# Nanobody variants against an SMI1/KNR4 family protein

The target was an SMI1/KNR4 family protein from Bacteroidales, or possibly one domain of it.

Target sequence: MTVEDFINKAKNQDSRNFFEPYTGDISSVPSGIVELYRKANPINVEIDTRKFGSIHFYPLEDLENLKNDYSFMPKDSFIFASNNGDPIFIENSRFYITYESRFNPEQLSDSFESFLDYIKIK

Starting nanobody, numbered sequentially rather than by an antibody scheme: QVQLQESGGGLVQAGGSLRLSCAASGQTSSIRYMGWFRQAPGKEREFVALIRLSSGNAYYADSVQGRFTISRDNAETTVYLQMNSLKPEDTAVYYCAAIRVGRPGSRSSNLYWGQGTQVTVSS

Predicted complex (target, then binder):
């Protein structure tokens, strides 16, 4: 699933899902997800999936403050989404989730496009 | 906690204009976006307009683009919706919305709603 397909599915699922291109500094964003923010920074976006139920995507400018809610996570983890409050993140160019407020990562995918396939967006 | 108070709804003839206002109170420093949704009888609540408070960048549903203008008052944490060239299809309850700085949780936990104001456009 491409970033464009993701945006279209998200908008069709719920009119509260918004995107705006990010125009600020993206130099700290991992290359594996930077195209999402260039095209369509998610604004309080929530996606229904068959595999996980609801996944919440956060605006890029909120991600640094989001780390304060996940003090058990390594500082260099790139947390960009959550499922029931469990963080979804990038580490070493791979996509993970961890549960129970512990750093015990479960790998989900090797790329953002395969992550979008893996979660089975409805 | 954020409270939103709408005003300015009413009855207007097709082709007329109305201006809605929404004032936010409470923990307003955490609000990043404000905007408007509307709900017609028997329909789902739909997006109308959104403004980023820090930049003034505005976004519109296709159905209102060019007719409606959202604006902000920097001093009062207040947004306005100027609705021009109104059509009977614009008849709905208009809800103010505010989106806060994102925290872990659902979309609903980062989104605040006003009580709604009725807009009725007669033909």
């Amino acid at each position: 699933m491409t970033v464009e397909d993701f945006i279209n599915k998200a908008k069709n699922q719920d009119s509260r899902n918004f995107f705006e291109p990010y125009t600020g500094d993206i130099s700290s964003v991992p290359s594996g997800i930077v195209e999402l923010y260039r095209k369509a920074n998610p604004i309080n976006v929530e996606i229904d999936t068959r595999k996980f139920g609801s996944i919440h995507f956060y605006p890029l400018e909120d991600l640094e403050n989001l780390k304060n809610d996940y003090s058990f996570m390594p500082k260099d983890s790139f947390i960009f989404a959550s499922n029931n409050g469990d963080p979804i993140f990038i580490e070493n160019s791979r996509f993970y989730i961890t549960y129970e407020s512990r750093f015990n990562p479960e790998q989900l995918s090797d790329s953002f496009e395969s992550f979008l396939d893996y979660i089975k967006i409805k | 906690q954020v409270q939103l108070q709408e005003s300015g709804g009413g009855l207007v003839q097709a082709g007329g204009s109305l201006r809605l206002s929404c004032a936010a109170s409470g923990q307003t420093s955490s609000i990043r976006y404000m905007g408007w949704f509307r709900q017609a009888p028997g329909k789902e609540r739909e997006f109308v307009a959104l403004i980023r408070l820090s930049s003034g960048n505005a976004y519109y549903a296709d159905s209102v683009q060019g007719r409606f203008t959202i604006s902000r008052d920097n001093a009062e944490t207040t947004v306005y919706l100027q609705m021009n060239s109104l059509k009977p299809e614009d008849t709905a309850v208009y809800y103010c919305a505010a989106i806060r700085v994102g925290r872990p949780g659902s979309r609903s936990s980062n989104l605040y709603w006003g009580q709604g104001t009725q807009v009725t456009v007669s033909s």

All structures and binding outcomes here were predicted by computer, and none was measured.

## V101A + R107F

Predicted affinity decreased sharply with V101A + R107F relative to the starting design, the first reference. In CDR3, Val101 had only grazed the target's Asp62. Arg107, by contrast, had formed salt bridges with the target's Asp14 and Glu46 and hydrogen bonds with Asn17, Asn44 and His56. Phenylalanine lacks the charge and polar groups for such a site, a likely cause of the loss, although the variant could not be placed reliably and the mutations were not separated.

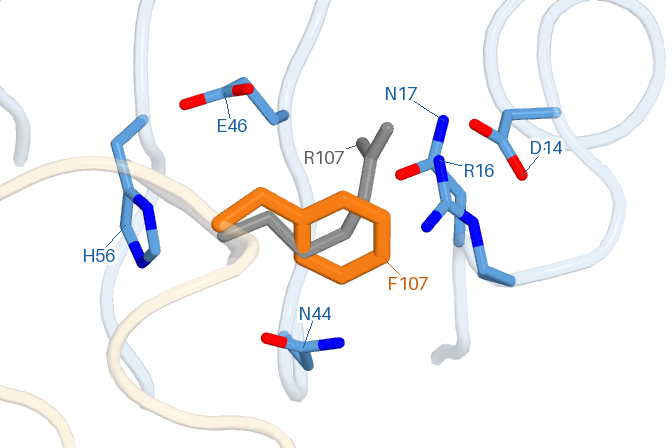
R107F near target Asp14, Asn17 and Glu46, with the old side chain gray, the new one orange and target residues blue. Here and below, any dashes link polar atoms that lie close in one sampled model; some don't hold up in repeat predictions, and the text doesn't count them.

## S108D

S108D was predicted to be tolerated, with no real change in affinity. Ser108 in CDR3 had lacked a stable partner, whereas aspartate formed a salt bridge with the target's Arg16. Two others disappeared, from binder Arg52 to target Glu20 and from binder Arg107 to target Glu46, perhaps cancelling the gain. The reference was unchanged.

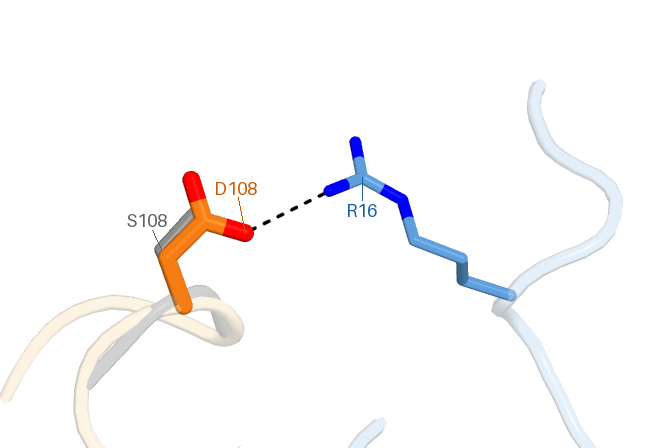
S108D beside target Arg16.

## V101L + G105L

V101L + G105L was predicted to be severely damaging. No dependable model of the complex emerged. Gly105 in CDR3 had hydrogen-bonded through its backbone to the target's Tyr58, and leucine may have crowded that close approach or restricted the loop's shape. The larger side chain at position 101 could also have contributed.

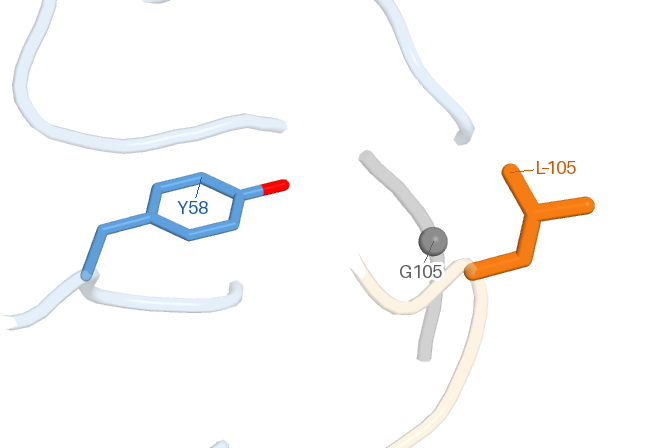
G105L beside target Tyr58.

## Y33I + R52T

A large decrease in predicted affinity followed Y33I + R52T, and the binding mode became uncertain. Tyr33 in CDR1 had hydrogen-bonded to the target's Glu20 and lain against Ile43, while Arg52 in CDR2 had paired with Glu20 and Glu61. The shorter replacements removed both the hydroxyl of the tyrosine and the charge of the arginine, probably leaving these acidic residues poorly matched.

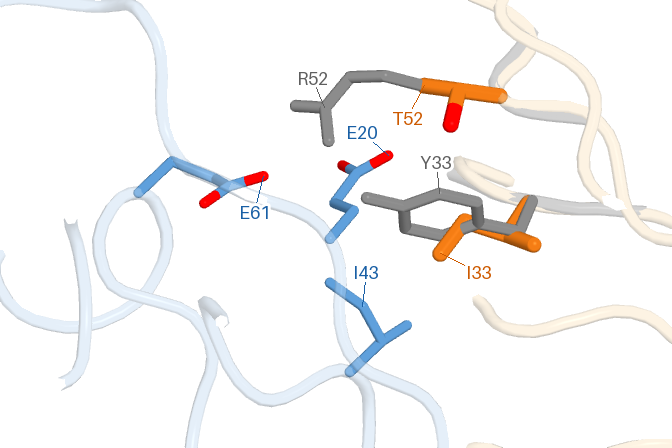
Y33I + R52T laid onto the earlier pose, with target Glu20, Ile43 and Glu61.

## V101F

With V101F, predicted affinity decreased. The ring pressed against the target's Asp62, which valine had hardly reached, while binder Arg107 lost its packing with Asp14 and its salt bridge with Glu46. A bulky nonpolar group is a poor partner for a carboxylate, and the extra contact apparently did not repay the disturbance further along CDR3.

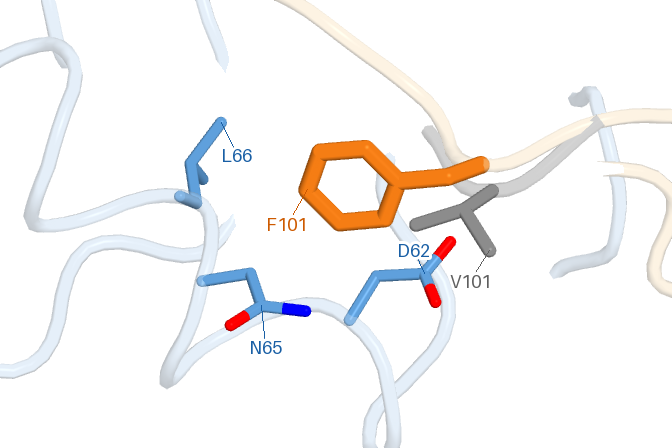
V101F near target Asp62, Asn65 and Leu66.

## R32G + S108D

Predicted affinity increased with R32G + S108D, which became the reference. Glycine gave up the salt bridges from Arg32 in CDR1 to the target's Glu61 and Asp62, and Asp108 again paired with Arg16. The backbones of binder Gly102 and Arg103 gained hydrogen bonds to target Asn65 and Asp62, respectively. Binder Pro104 lost its packing with Asp69 and Tyr70, and Gly105 its bond to Tyr58.

Since S108D alone had been neutral, removing Arg32 appeared to matter in this background, possibly by letting CDR3 settle differently against the target's acidic helix.

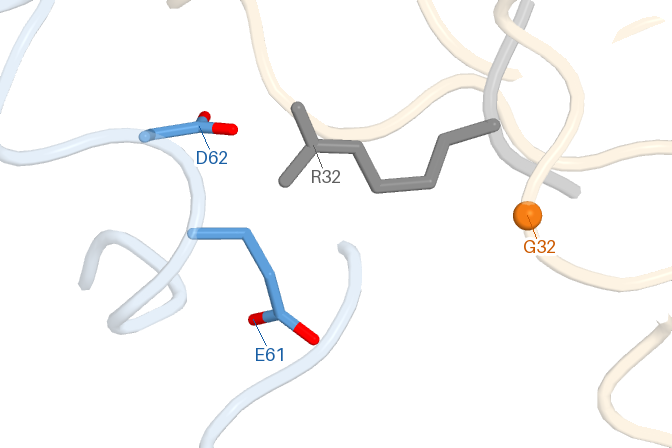
R32G near target Glu61 and Asp62.

## S30D + N57R

S30D + N57R left predicted affinity essentially unchanged and was not kept. Position 30 in CDR1 had no lasting contact as either serine or aspartate. In CDR2, Arg57 only brushed the target's Glu20, as asparagine had, so neither new charge found a firm partner.

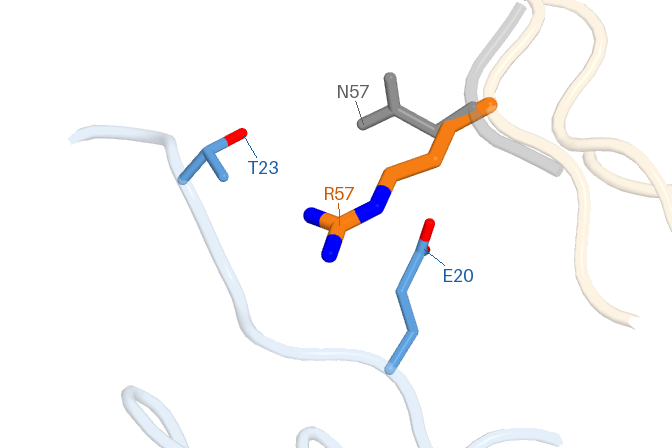
N57R near target Glu20 and Thr23.

## G102S

G102S was predicted to be advantageous and was carried forward. Glycine had offered only backbone hydrogen bonds, to the target's Asp62 and Asn65. Serine kept the former, added a side-chain hydrogen bond to Asp62 and nestled against Tyr58.

The nanobody also shifted, its Tyr33 leaving the target's Glu20 to rest against Pro59 and Glu61 and hydrogen-bond to the latter. The gain could have come from the new hydroxyl, the altered pose or both.

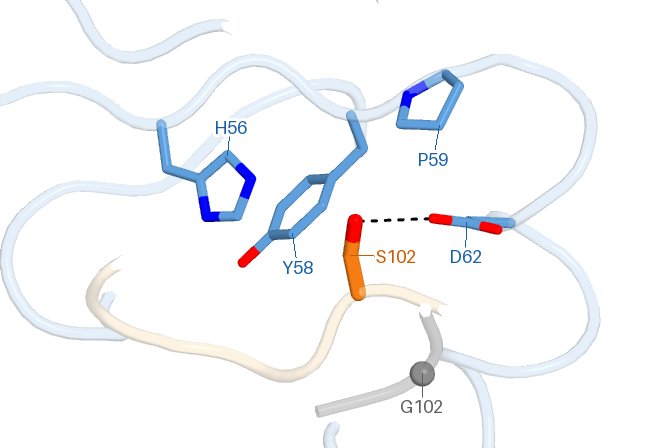
G102S with target Tyr58 and Asp62, the old binder laid onto the new pose.

## N57S + S102G

Predicted affinity decreased for N57S + S102G. Position 57 remained at the fringe of the interface, while glycine lost serine's side-chain bond to the target's Asp62 and its packing with Tyr58. The pose moved again, returning binder Tyr33 to target Glu20. This largely mirrored the preceding variant and pointed to position 102, though an effect of N57S could not be excluded.

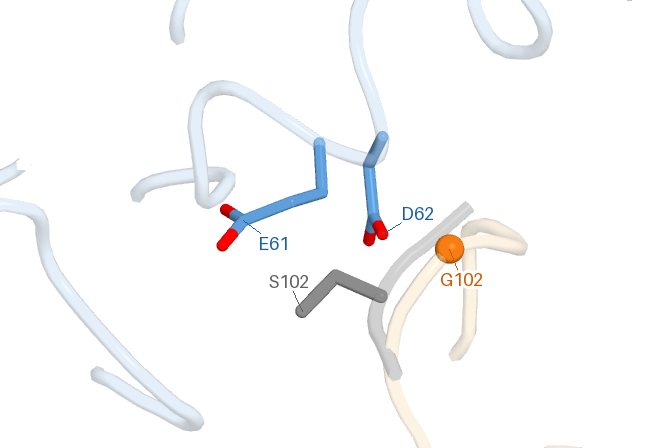
S102G near target Glu61 and Asp62, the old binder laid onto the new pose.

## G32R

Restoring arginine with G32R was predicted to be tolerated, without benefit, so Gly32 stayed. Where glycine had made no stable contact, arginine formed a salt bridge with the target's Asp62, but binder Tyr33 traded Pro59 and Glu61 for Glu20. These changes may have balanced out. Any advantage of glycine at position 32 thus seemed to depend on the surrounding sequence.

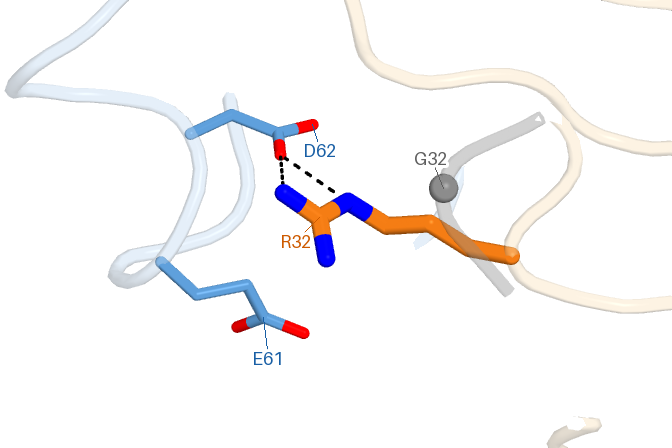
G32R near target Glu61 and Asp62.

## Y33R + N57Q

The combination Y33R + N57Q was predicted to be strongly damaging. Arg33 preserved tyrosine's packing with the target's Ile43, Pro59 and Glu61 and added salt bridges with Glu61 and Asp62, while Gln57 merely skimmed Thr23. However, binder Arg52 lost its hydrogen bond to the Glu61 backbone, and binder Tyr59 lost its bond to Asn41 and its packing with Glu61. The new charge pairs may have come at the expense of the CDR2 fit, but either mutation could have been responsible.

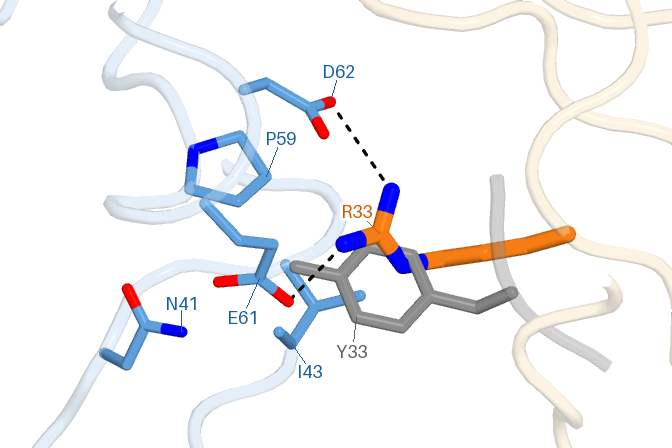
Y33R among target Ile43, Pro59, Glu61 and Asp62.

## Y59I + G105V

Y59I + G105V caused a steep decrease in predicted affinity and yielded no trustworthy pose. Binder Tyr59 had lain against the target's Glu20, Tyr22, Ile43 and Glu61, hydrogen-bonding to Asn41 and Glu61. Isoleucine has neither its broad ring nor its hydroxyl. Valine, meanwhile, put a branched side chain where the Gly105 backbone had bonded to target His56. Both were plausible causes.

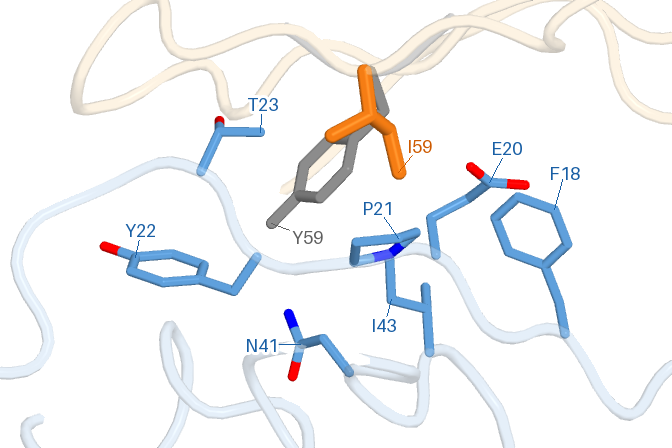
Y59I laid onto the earlier pose, with target Glu20, Tyr22, Asn41 and Ile43.

## N57K

On its own, N57K decreased predicted affinity. Asparagine had lightly touched the target's Tyr22 and Glu61. Lysine reached Thr23 and hydrogen-bonded there, but nearby binder Tyr59 lost its bond to Asn41 and its packing with Glu61. Arginine at position 57 had been tolerated in an earlier pose, alongside S30D, so the disturbance of Tyr59 seemed a better explanation than positive charge itself.

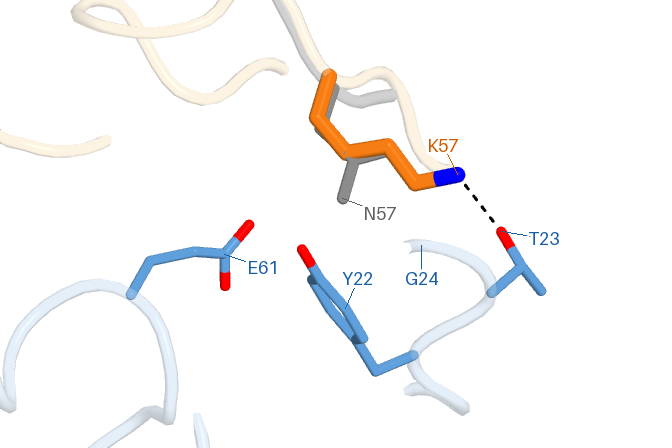
N57K near target Tyr22, Thr23 and Glu61.

## S102I + P104S

Predicted affinity decreased greatly when S102I + P104S was introduced. Ile102 leaned on the target's His56 but lost serine's hydrogen bonds to Asp62 and contact with Tyr58. Pro104 had sat against target Leu66, Asp69 and Tyr70, whereas serine made only glancing contacts. The bond from binder Gly105 to His56 also vanished, and a regained salt bridge from Arg107 to Glu46 did not compensate. Together, the mutations probably cost CDR3 both polar anchoring and proline's rigid, nonpolar fit.

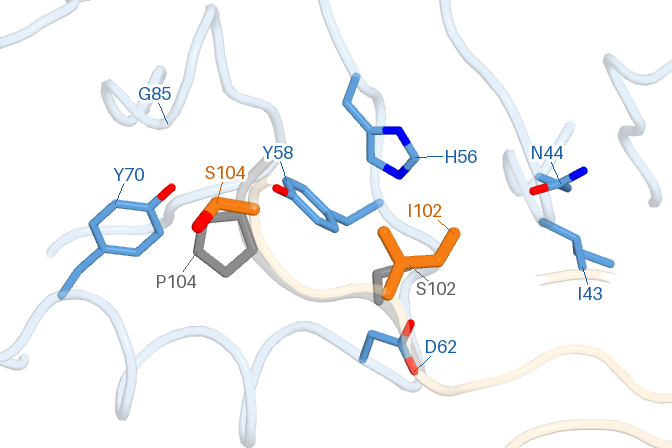
S102I + P104S near target His56, Tyr58, Asp62 and Tyr70.

## Y33F + R107P

Y33F + R107P was predicted to be highly damaging, and the model did not settle on a credible complex. Phenylalanine removed the hydroxyl through which Tyr33 could bond to the target's Glu61. Proline removed the side chain of Arg107, which had reached target Asp14 and Asn17, and also constrained the backbone. That looked the greater disruption, but this variant could not show whether Y33F alone was acceptable.

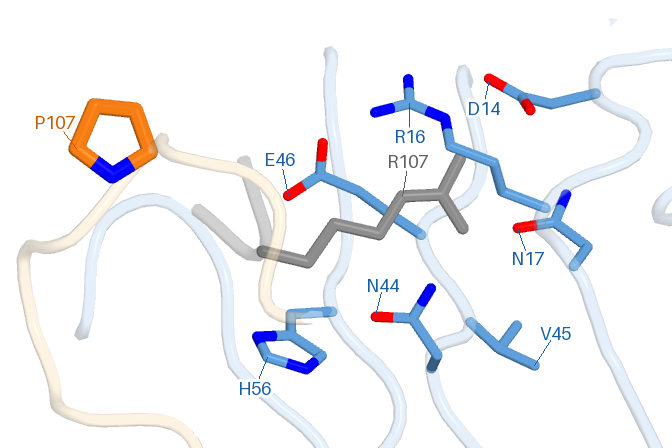
R107P laid onto the earlier pose, with target Asp14, Asn17, Asn44 and Glu46.

## Y33K + I99P

For Y33K + I99P, the decrease in predicted affinity was large. The binder's placement was left unresolved. Lysine replaced the ring that had covered the target's Ile43, Pro59 and Glu61 with a flexible, charged chain. Ile99 had scarcely met target Ile43 and Asn44, so any harm from proline more likely came through distorting the base of CDR3.

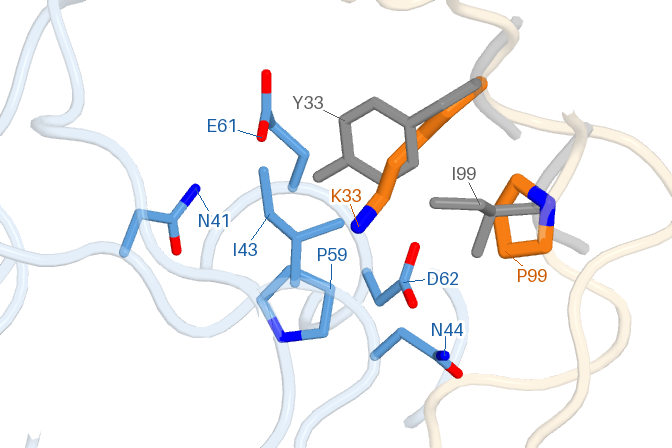
Y33K + I99P laid onto the earlier pose, with target Ile43, Asn44, Pro59 and Glu61.

## I31L + S102Q

I31L + S102Q increased predicted affinity, and both mutations entered the reference. Gln102 kept the backbone hydrogen bond to the target's Asp62 and the packing with Tyr58. It exchanged serine's side-chain bond to Asp62 for one to His56 and also reached Pro59. Position 31 in CDR1 had no persistent contact before or after. The longer polar side chain at 102 was therefore the more evident explanation, although an indirect effect of Leu31 remained possible.

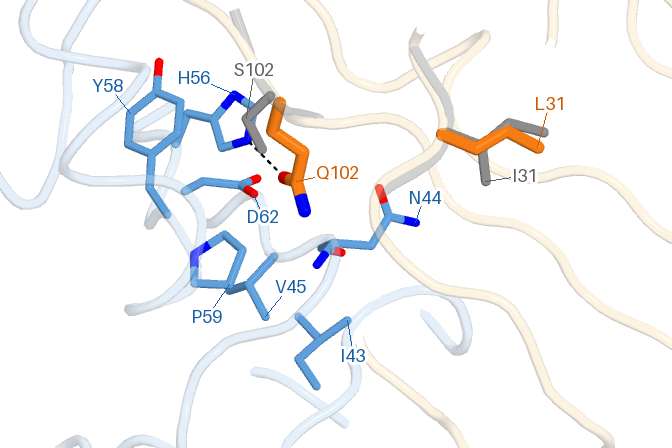
I31L + S102Q with target His56, Tyr58, Pro59 and Asp62.

## R52G

The single mutation R52G was predicted to be very damaging, leaving no convincing bound arrangement. Arg52 had lain against the target's Glu61, hydrogen-bonded to its backbone and formed a salt bridge with Asp62. Glycine could replace none of these side-chain interactions, which suggested that Arg52 was a principal anchor on the acidic helix.

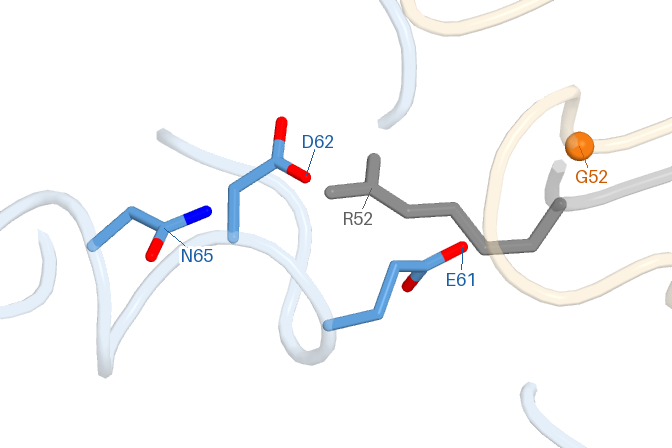
R52G near target Glu61, Asp62 and Asn65.

## The final design

The best design carried I31L + R32G + G102Q + S108D. Its predicted affinity was far higher than that of the starting nanobody, and its interface was modelled with confidence.

Final sequence: QVQLQESGGGLVQAGGSLRLSCAASGQTSSLGYMGWFRQAPGKEREFVALIRLSSGNAYYADSVQGRFTISRDNAETTVYLQMNSLKPEDTAVYYCAAIRVQRPGSRDSNLYWGQGTQVTVSS

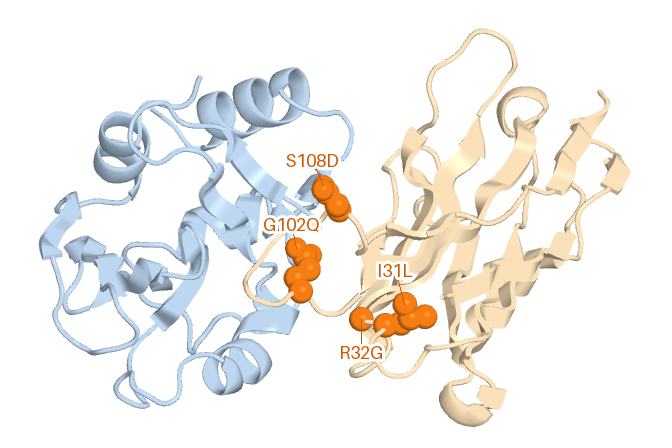
The final complex, with the target pale blue, the binder pale orange and the side chains that differ from the start as orange spheres.

## What the predictions favored

Around the target's Glu61 and Asp62, the predictions favored arginine at binder position 52, supported by tyrosines at 33 and 59, whose rings provided packing and whose hydroxyls could hydrogen-bond. Framework Phe37 and Phe47 covered the target's Phe18 throughout the starting and final models, but were never varied.

In CDR3, position 102 favored a polar side chain, serine or glutamine, beside the target's Tyr58 and Asp62. The best design retained Pro104 against target Leu66 and Tyr70, Gly105 close to His56, and Arg107 at Asp14 and Asn17. Binder Arg103, also untested, paired with target Asp69, and Asp108 with Arg16. Support for Tyr33, Tyr59, Pro104, Gly105 and Arg107 came from paired mutations, so their individual importance was less certain than that of Arg52.

The predictions argued against removing Arg52, placing phenylalanine at 101 or lysine at 57, and probably against adding bulk at 105. Extra salt bridges were no guarantee of higher predicted affinity on this largely acidic surface, and seemed worth having only when the neighboring contacts survived.